Designing an antibody Fv against a Lactococcus DNA-binding protein

This site on a Lactococcus DNA-binding protein is mostly loop, mixing charged and aromatic side chains with exposed backbone. A binder has to cover the greasy parts while replacing the hydrogen bonds that polar groups lose when water leaves. All structures and binding changes here are computed predictions, not observations.

Target: MSRTGITVDNKMIDAEGISNFYSIEVSTARNKICEMKKDKRFMQGDYFRMSGRVWFPAFDEFLKIKDEEKYR

Starting Fv: VH: QVQLVQSGAEVKKPGASVKVSCKAFGYTFTDFYIHWVRQAPGQGLEWVGWIDPEDGETNYAQKFQGRVTMTRDTSISTAYMELSRLRSDDTAVYYCARVDEEQPNFAIWGQGTMVTVSS VL: DIQMTQSPSSVSASVGDRVTIACRASESVSKFLNWYQQRPGKAPQLLIYAASKLGSGVPSRFSGSGSGTDFTLTINSLQPEDFATYYCQQNLFSPPTFGGGTKLEIK

Predicted complex (target, then binder):
């Protein structure tokens, strides 16, 4: 799921959009959104909407931070 | 037109409690968190916490944990912040704020409620 | 908590001047940095979000730049209505935190 040099759009995105962008299963995208929502280090309340959408730049930053944690 | 309207100024003695209201207009109240931010006279901005109006879930800054309670009444689209065991350094303007529909930023603010704590 | 340090704490300038205000975060906040303007007696108003993007209705004389820990707000050709206090705010980590403010005064 790692990607380098790609800037994500400044928009709200749902699991289907994430699935298409990262070329992963929709269920995997939903699981990652849920994992981000539960990580209390981040401003989770501001990034999520009732329609199951998340702010794309924040989601992408979450993935980068989790990737960095894997190399520790 | 999206608007947040707060209750009027309060004067309290040390040890008392204050409850500030924030009434929402022009949008679906339960769709957005309400944040509370305060500003002591001549000072900067300090985040107090948020409430999710849909289920009442809250998150408070550590500094206020144990003294602040945020609630809401969805039937009148109103959020509340109650601060107990008031001290003189709680004197501040208290704002409610809501994020923008497109991005997470505080684009919508109430007019502020001055809370003065004095003997 | 992420500490946000603004400099200068105040600046005196004339209409037409260019003013630059700095904001430093104690840890990287990537591009998750907002700028607010506050006029005396009024609630803050959003100027810049995501470090560099203009808020709705904000004049183009305002610009923001930076990423990571170092951020800048620039006001080109100051107007009389720009004399206010400016705050940066990070919104990547909980709790969101504000800079101490920069008061922009006339002359």
């Amino acid at each position: 799921m790692s990607r380098t040099g790609i800037t994500v759009d400044n928009k709200m995105i749902d699991a289907e959009g994430i699935s298409n962008f990262y070329s992963i299963e929709v269920s995997t995208a939903r699981n990652k959104i849920c994992e981000m929502k539960k990580d209390k280090r981040f401003m989770q309340g501001d990034y999520f909407r009732m329609s199951g959408r998340v702010w794309f730049p924040a989601f992408d930053e979450f993935l980068k931070i989790k990737d960095e944690e894997k190399y520790r | 037109q999206v608007q947040l309207v707060q209750s009027g100024a309060e004067v309290k003695k040390p040890g008392a409690s204050v409850k500030v209201s924030c009434k929402a207009f022009g949008y679906t109240f339960t769709d957005f968190y309400i944040h509370w931010v305060r500003q002591a006279p001549g000072q900067g901005l300090e985040w107090v916490g948020w409430i999710d109006p849909e289920d009442g879930e809250t998150n408070y800054a550590q500094k206020f944990q144990g003294r602040v309670t945020m609630t809401r009444d969805t039937s009148i689209s109103t959020a509340y912040m109650e601060l107990s065991r008031l001290r003189s350094d709680d004197t501040a303007v208290y704002y409610c704020a809501r994020v923008d529909e497109e991005q997470p930023n505080f684009a919508i603010w109430g007019q502020g409620t001055m809370v003065t704590v004095s003997s | 908590d992420i500490q946000m340090t603004q400099s200068p704490s105040s600046v005196s300038a004339s209409v037409g001047d260019r003013v630059t205000i700095a904001c430093r975060a104690s840890e990287s906040v990537s591009k998750f940095l907002n700028w607010y303007q506050q006029r005396p007696g009024k609630a803050p108003q959003l100027l810049i979000y995501a470090a560099s993007k203009l808020g709705s209705g904000v004049p183009s004389r305002f610009s923001g730049s930076g990423s990571g820990t170092d951020f800048t707000l620039t006001i080109n050709s100051l107007q009389p209505e720009d004399f206010a206090t400016y705050y940066c705010q990070q919104n990547l980590f909980s709790p969101p935190t504000f800079g101490g403010g920069t008061k922009l005064e006339i002359k």

H: and L: mark the antibody's heavy and light chains, and unprefixed residues are the target's. Numbering is sequential along each chain.

The first variant is H:D52R + H:Q103P. The CDR-H2 aspartate has no stable contact, and the CDR-H3 glutamine only grazes N10, R49 and W55. The pair is predicted to improve binding and is kept. Proline rests against W55, neighbouring H:E102 gains M12 and W55, and arginine finds no steady partner. Proline may stiffen the loop usefully, though neither mutation is tested alone.

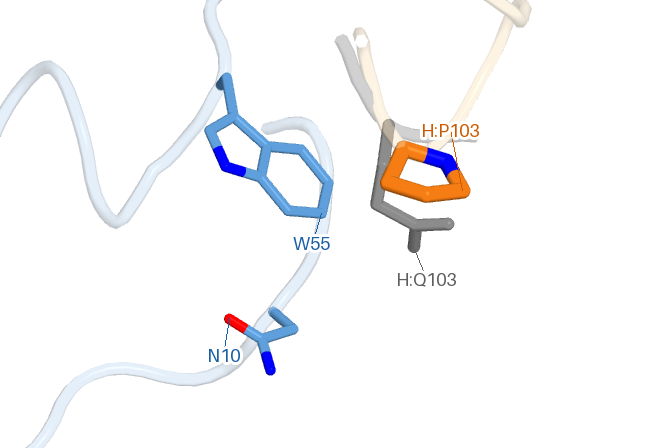
H:Q103P near N10 and W55, with the old side chain gray, the new one orange and target residues blue. The close-ups each come from a single predicted structure, whose polar contacts are dashed; the discussion ignores those that don't recur across predictions.

Next comes H:V99S + H:E101L + L:F32W. In CDR-H3, valine touches D46 and glutamate forms salt bridges with R49 and R53; the CDR-L1 phenylalanine meets Y47, P57, A58 and E61. This set is expected to help and carries forward. The pose shifts: serine hydrogen-bonds to D46, leucine lies against M12 and R49, and tryptophan covers N10, W55 and P57. A hydroxyl for the carboxylate and new nonpolar contact may together outweigh the lost salt bridges.

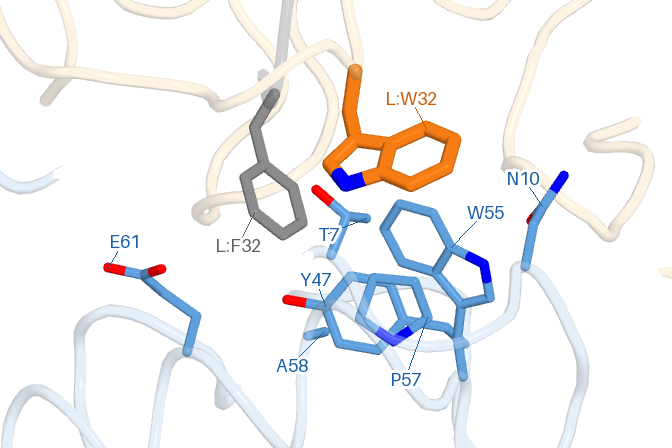
L:F32W with N10, Y47, W55, P57 and E61.

H:S99Q + H:P104L changes that serine and a CDR-H3 proline touching Y47 and W55. It is predicted to weaken binding greatly. Glutamine reaches D46 without hydrogen-bonding, leucine keeps only W55, and H:E102 loses its backbone bond to N10, suggesting a disturbed loop.

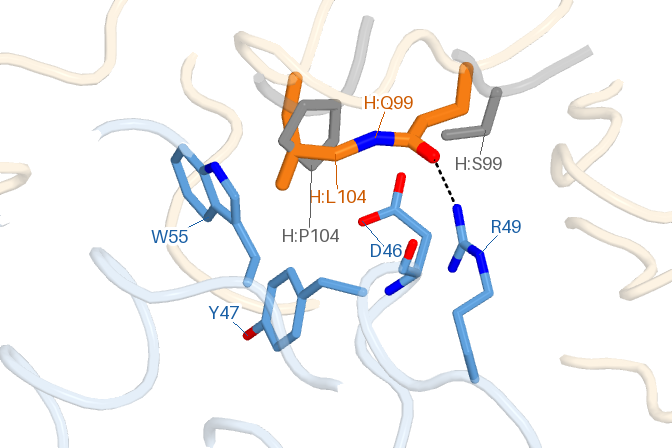
H:S99Q + H:P104L beside D46, Y47, R49 and W55.

In H:N59Y + L:L92H + L:S94T, the original CDR-H2 asparagine touches Q44. In CDR-L3, leucine contacts Y47, W55 and A58, while serine hydrogen-bonds to the backbone of K40, R41, F42 and Q44. The combination is predicted to be very harmful. No reliable pose emerges, so contacts cannot explain why.

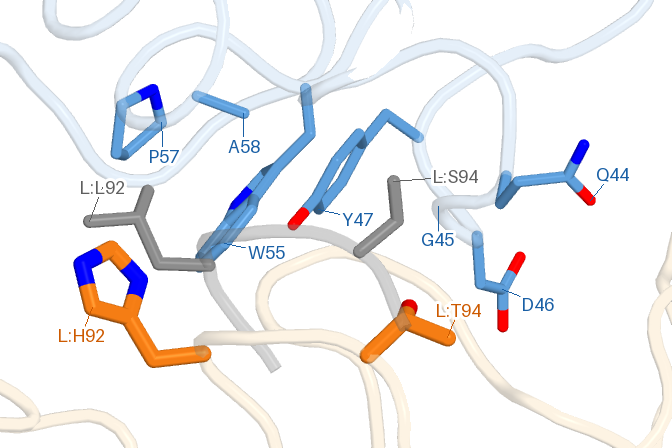
L:L92H + L:S94T with Q44, Y47, W55 and A58.

H:N59S + H:N105H replaces the same asparagine beside Q44 and a CDR-H3 residue with no lasting contact. The variant is predicted to strengthen binding and becomes the best design so far. Serine hydrogen-bonds to Q44, H:L101 gains Y47, and histidine stays off the target. The added contacts may contribute, but so might an indirect effect of histidine.

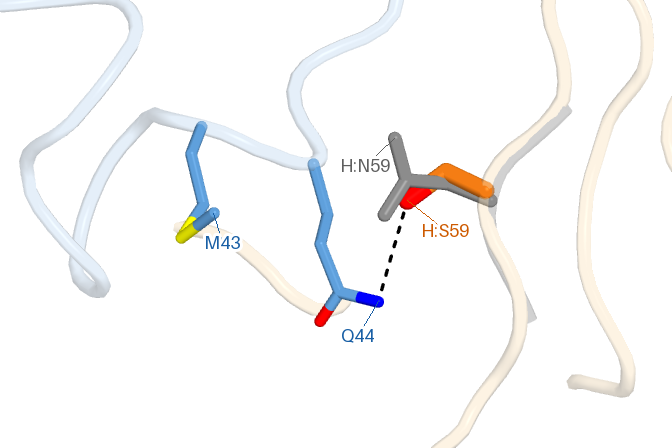
H:N59S beside M43 and Q44.

On that background, H:S99Y + L:N91R + L:S94N alters two hydrogen-bond partners of D46 and the backbone-binding serine. It is expected to hurt badly. Arginine, in CDR-L3, forms a salt bridge with D46, but tyrosine loses contact and asparagine gives up K40, R41 and F42. The charge pair apparently cannot repay those losses.

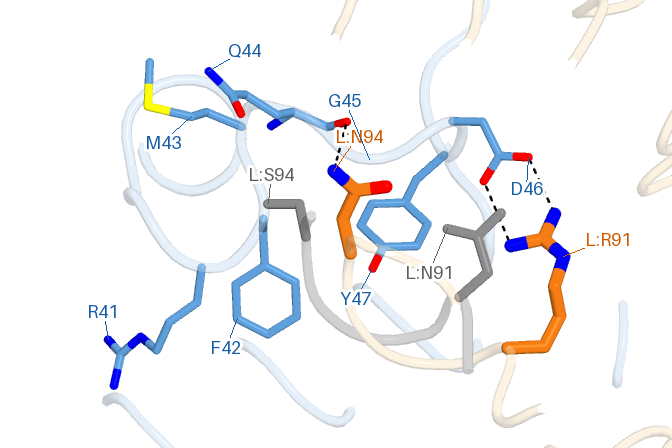
L:N91R + L:S94N along target residues R41 to Y47.

H:W50Q + H:L101Y + L:F93L swaps the CDR-H2 tryptophan over Q44 and G45, the leucine on M12, Y47 and R49, and the CDR-L3 phenylalanine against F42, E61 and I65. This is predicted to impair binding severely. Glutamine offers only backbone hydrogen bonds, tyrosine loses Y47, and the new leucine misses E61 and I65. Reduced packing is a plausible cause.

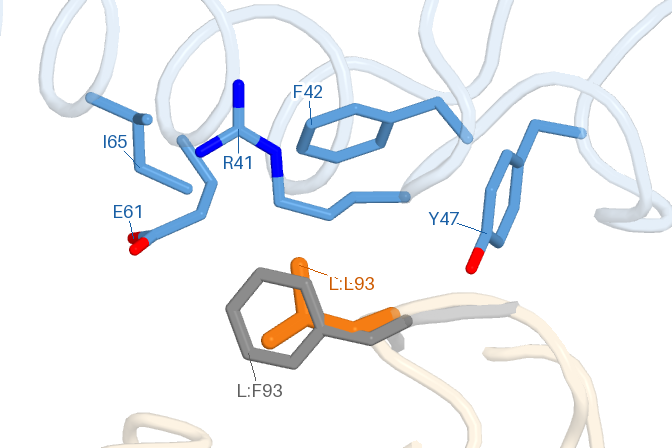
L:F93L with F42, Y47, E61 and I65.

The serines bonded to Q44 and D46 both change in H:S59K + H:S99D, which is predicted to weaken binding. Both hydrogen bonds disappear, and aspartate puts a negative charge beside D46, probably repelling it.

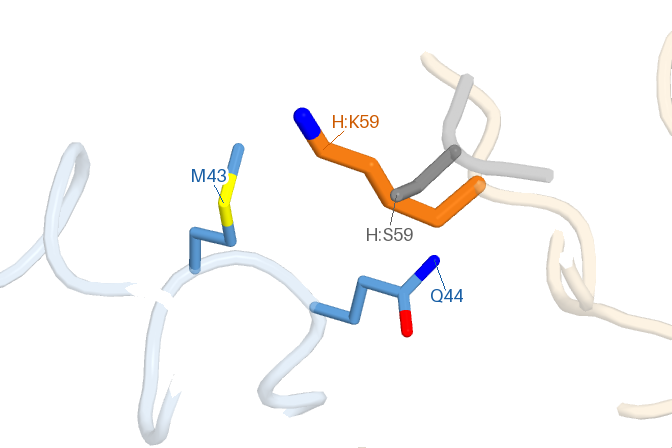
H:S59K next to M43 and Q44.

H:Y33W + H:E54Y + H:S99H involves the CDR-H1 tyrosine that touches D46 and R49 and bonds to the F48 backbone, a CDR-H2 glutamate against M50, and the serine at D46. Together they are predicted to be very harmful. Contact with M50 and a bond to D46 survive, but tryptophan holds only D46, and H:R52 loses the bond it has by now formed with F48. Larger rings may crowd this region.

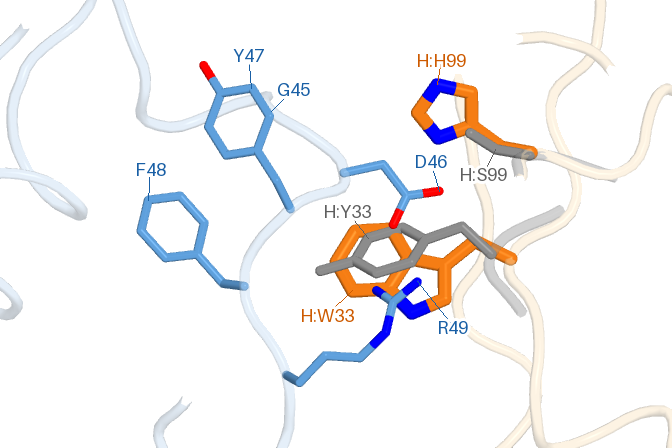
H:Y33W + H:S99H along G45 to R49.

With H:Y33R + H:D55T + L:F93H, that tyrosine changes alongside a CDR-H2 aspartate touching M50 and the phenylalanine on F42, E61 and I65. The set is expected to hurt greatly. The complex cannot be modelled with confidence, leaving the cause open.

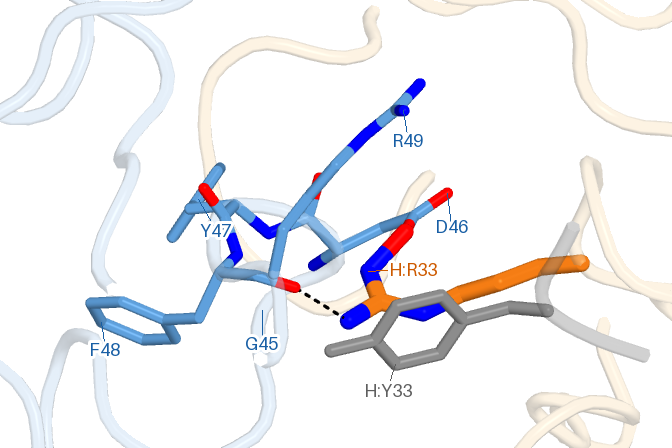
H:Y33R near D46, F48 and R49.

L:L92Y + L:S94W puts rings in place of the leucine on W55 and A58 and the serine gripping the target's backbone. It is predicted to impair binding sharply. Tyrosine loses A58, and tryptophan contacts Q44, G45 and Y47 while releasing K40 through F42, probably because it cannot fit where serine sits.

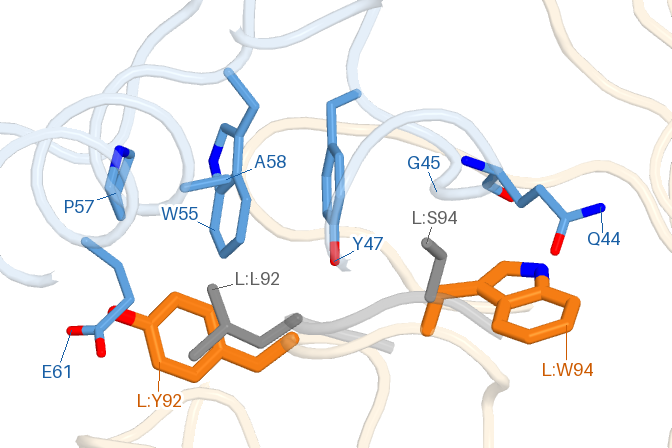
L:L92Y + L:S94W with Q44, G45, Y47, W55 and A58.

H:R52I + L:S94K replaces the arginine bonded to the F48 backbone and the same serine. The pair is predicted to weaken binding greatly. Isoleucine has no stable partner. Lysine keeps the main-chain bond to R41 and engages Q44, but the serine's side-chain bonds to backbone vanish. Either loss could matter.

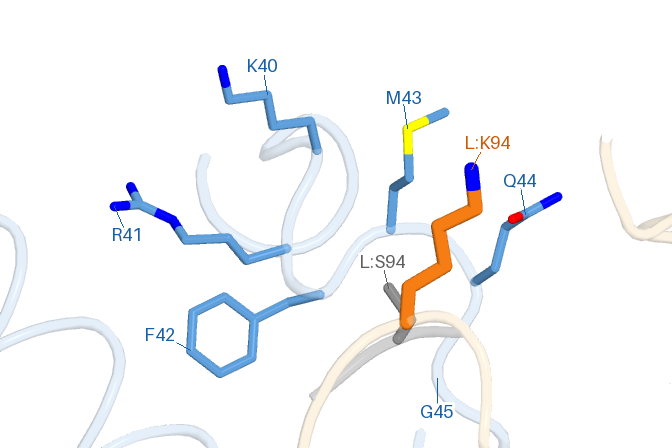
L:S94K along K40 to G45.

In H:E54Y + H:L101M + L:W32Y, the outgoing glutamate touches M50, the leucine M12, Y47 and R49, and the tryptophan N10, W55 and P57. The variant is predicted to be harmless but no real gain, so it is not adopted. Both tyrosines retain their predecessors' partners, and methionine trades R49 for W55. These positions seem tolerant when packing is preserved.

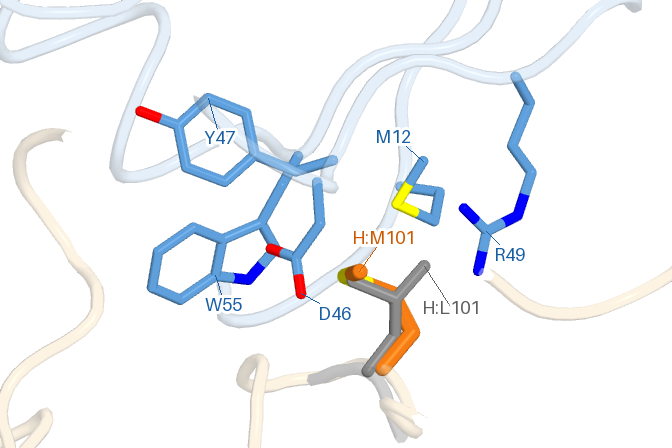
H:L101M among M12, Y47, R49 and W55.

L:N91F + L:S94D changes the asparagine bonded to D46 and the backbone-binding serine. This is expected to hurt substantially. Phenylalanine touches Y47 instead of D46, while aspartate bonds to the backbone of M43 through G45 and loses the bonds to K40 and F42. The rearranged polar network is apparently a poor substitute.

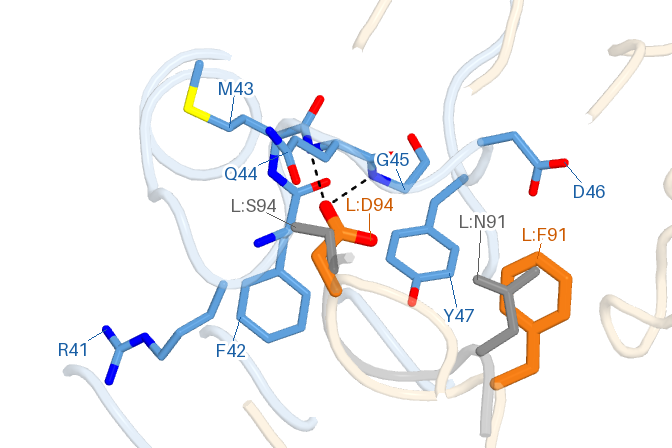
L:N91F + L:S94D along R41 to Y47.

H:Y33L + H:W50R + L:S94T replaces the tyrosine at D46, F48 and R49, the tryptophan over Q44 and G45, and that serine again. It is predicted to be very harmful. Leucine keeps only D46, arginine only a bond to the Q44 backbone, and threonine bonds to K40 and R41 but not F42 or Q44. Even an added methyl may be awkward here, although the lost rings confound that reading.

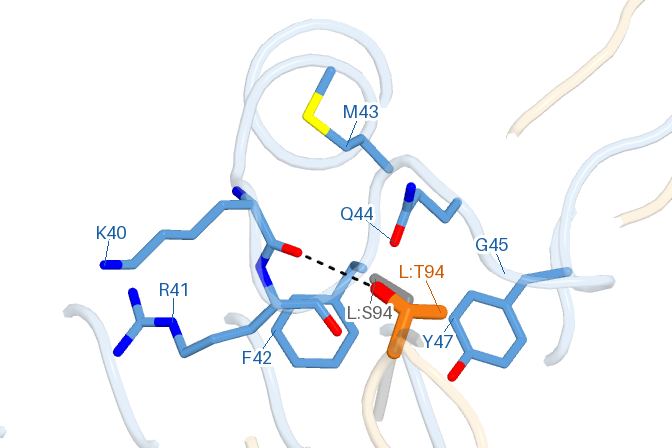
L:S94T with K40, R41, F42, Q44 and Y47.

H:S59N + H:P103Y reverts the serine bonded to Q44 and replaces the proline on W55. It is predicted to impair binding. Asparagine also hydrogen-bonds to Q44 here, so that bond does not require serine. Tyrosine meets N10 instead of W55, and H:L101 loses M12 and Y47, hinting at a less favourable CDR-H3 shape.

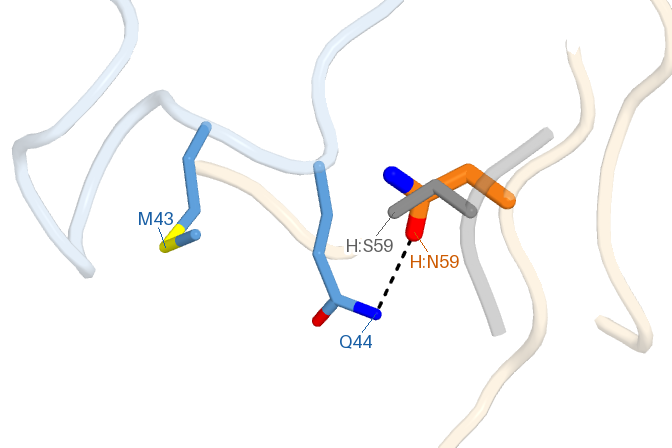
H:S59N beside M43 and Q44.

The best design overall is H:D52R + H:N59S + H:V99S + H:E101L + H:Q103P + H:N105H + L:F32W, a combination predicted to improve binding greatly over the start.

Final Fv: VH: QVQLVQSGAEVKKPGASVKVSCKAFGYTFTDFYIHWVRQAPGQGLEWVGWIRPEDGETSYAQKFQGRVTMTRDTSISTAYMELSRLRSDDTAVYYCARSDLEPPHFAIWGQGTMVTVSS VL: DIQMTQSPSSVSASVGDRVTIACRASESVSKWLNWYQQRPGKAPQLLIYAASKLGSGVPSRFSGSGSGTDFTLTINSLQPEDFATYYCQQNLFSPPTFGGGTKLEIK

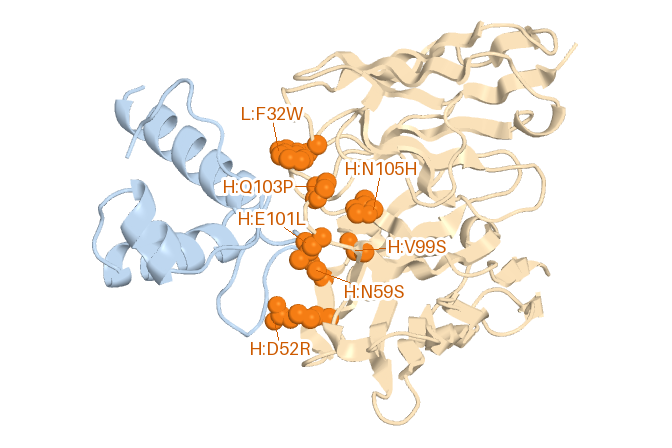
The final complex, with the target pale blue, the binder pale orange and mutated side chains as orange spheres.

Since every variant combines mutations, preferences at single positions are inferences. The predictions favor compact polar partners for the loop from K40 to D46: serine at L:94 for its backbone, H:S99 with H:H35 and L:N91 around D46, and H:S59 at Q44. Around these, they favor aromatics at H:Y33, H:W50 and L:F93, and nonpolar cover for M12, Y47 and W55 from H:L101, H:P103, H:P104, L:W32 and L:L92.

There appears to be room for tyrosine at H:54 and L:32 together with methionine at H:101. The predictions argue against bulk or negative charge at H:99, removing the CDR-H3 prolines, and replacing L:S94, since every variant that changes this serine is predicted to bind far more weakly.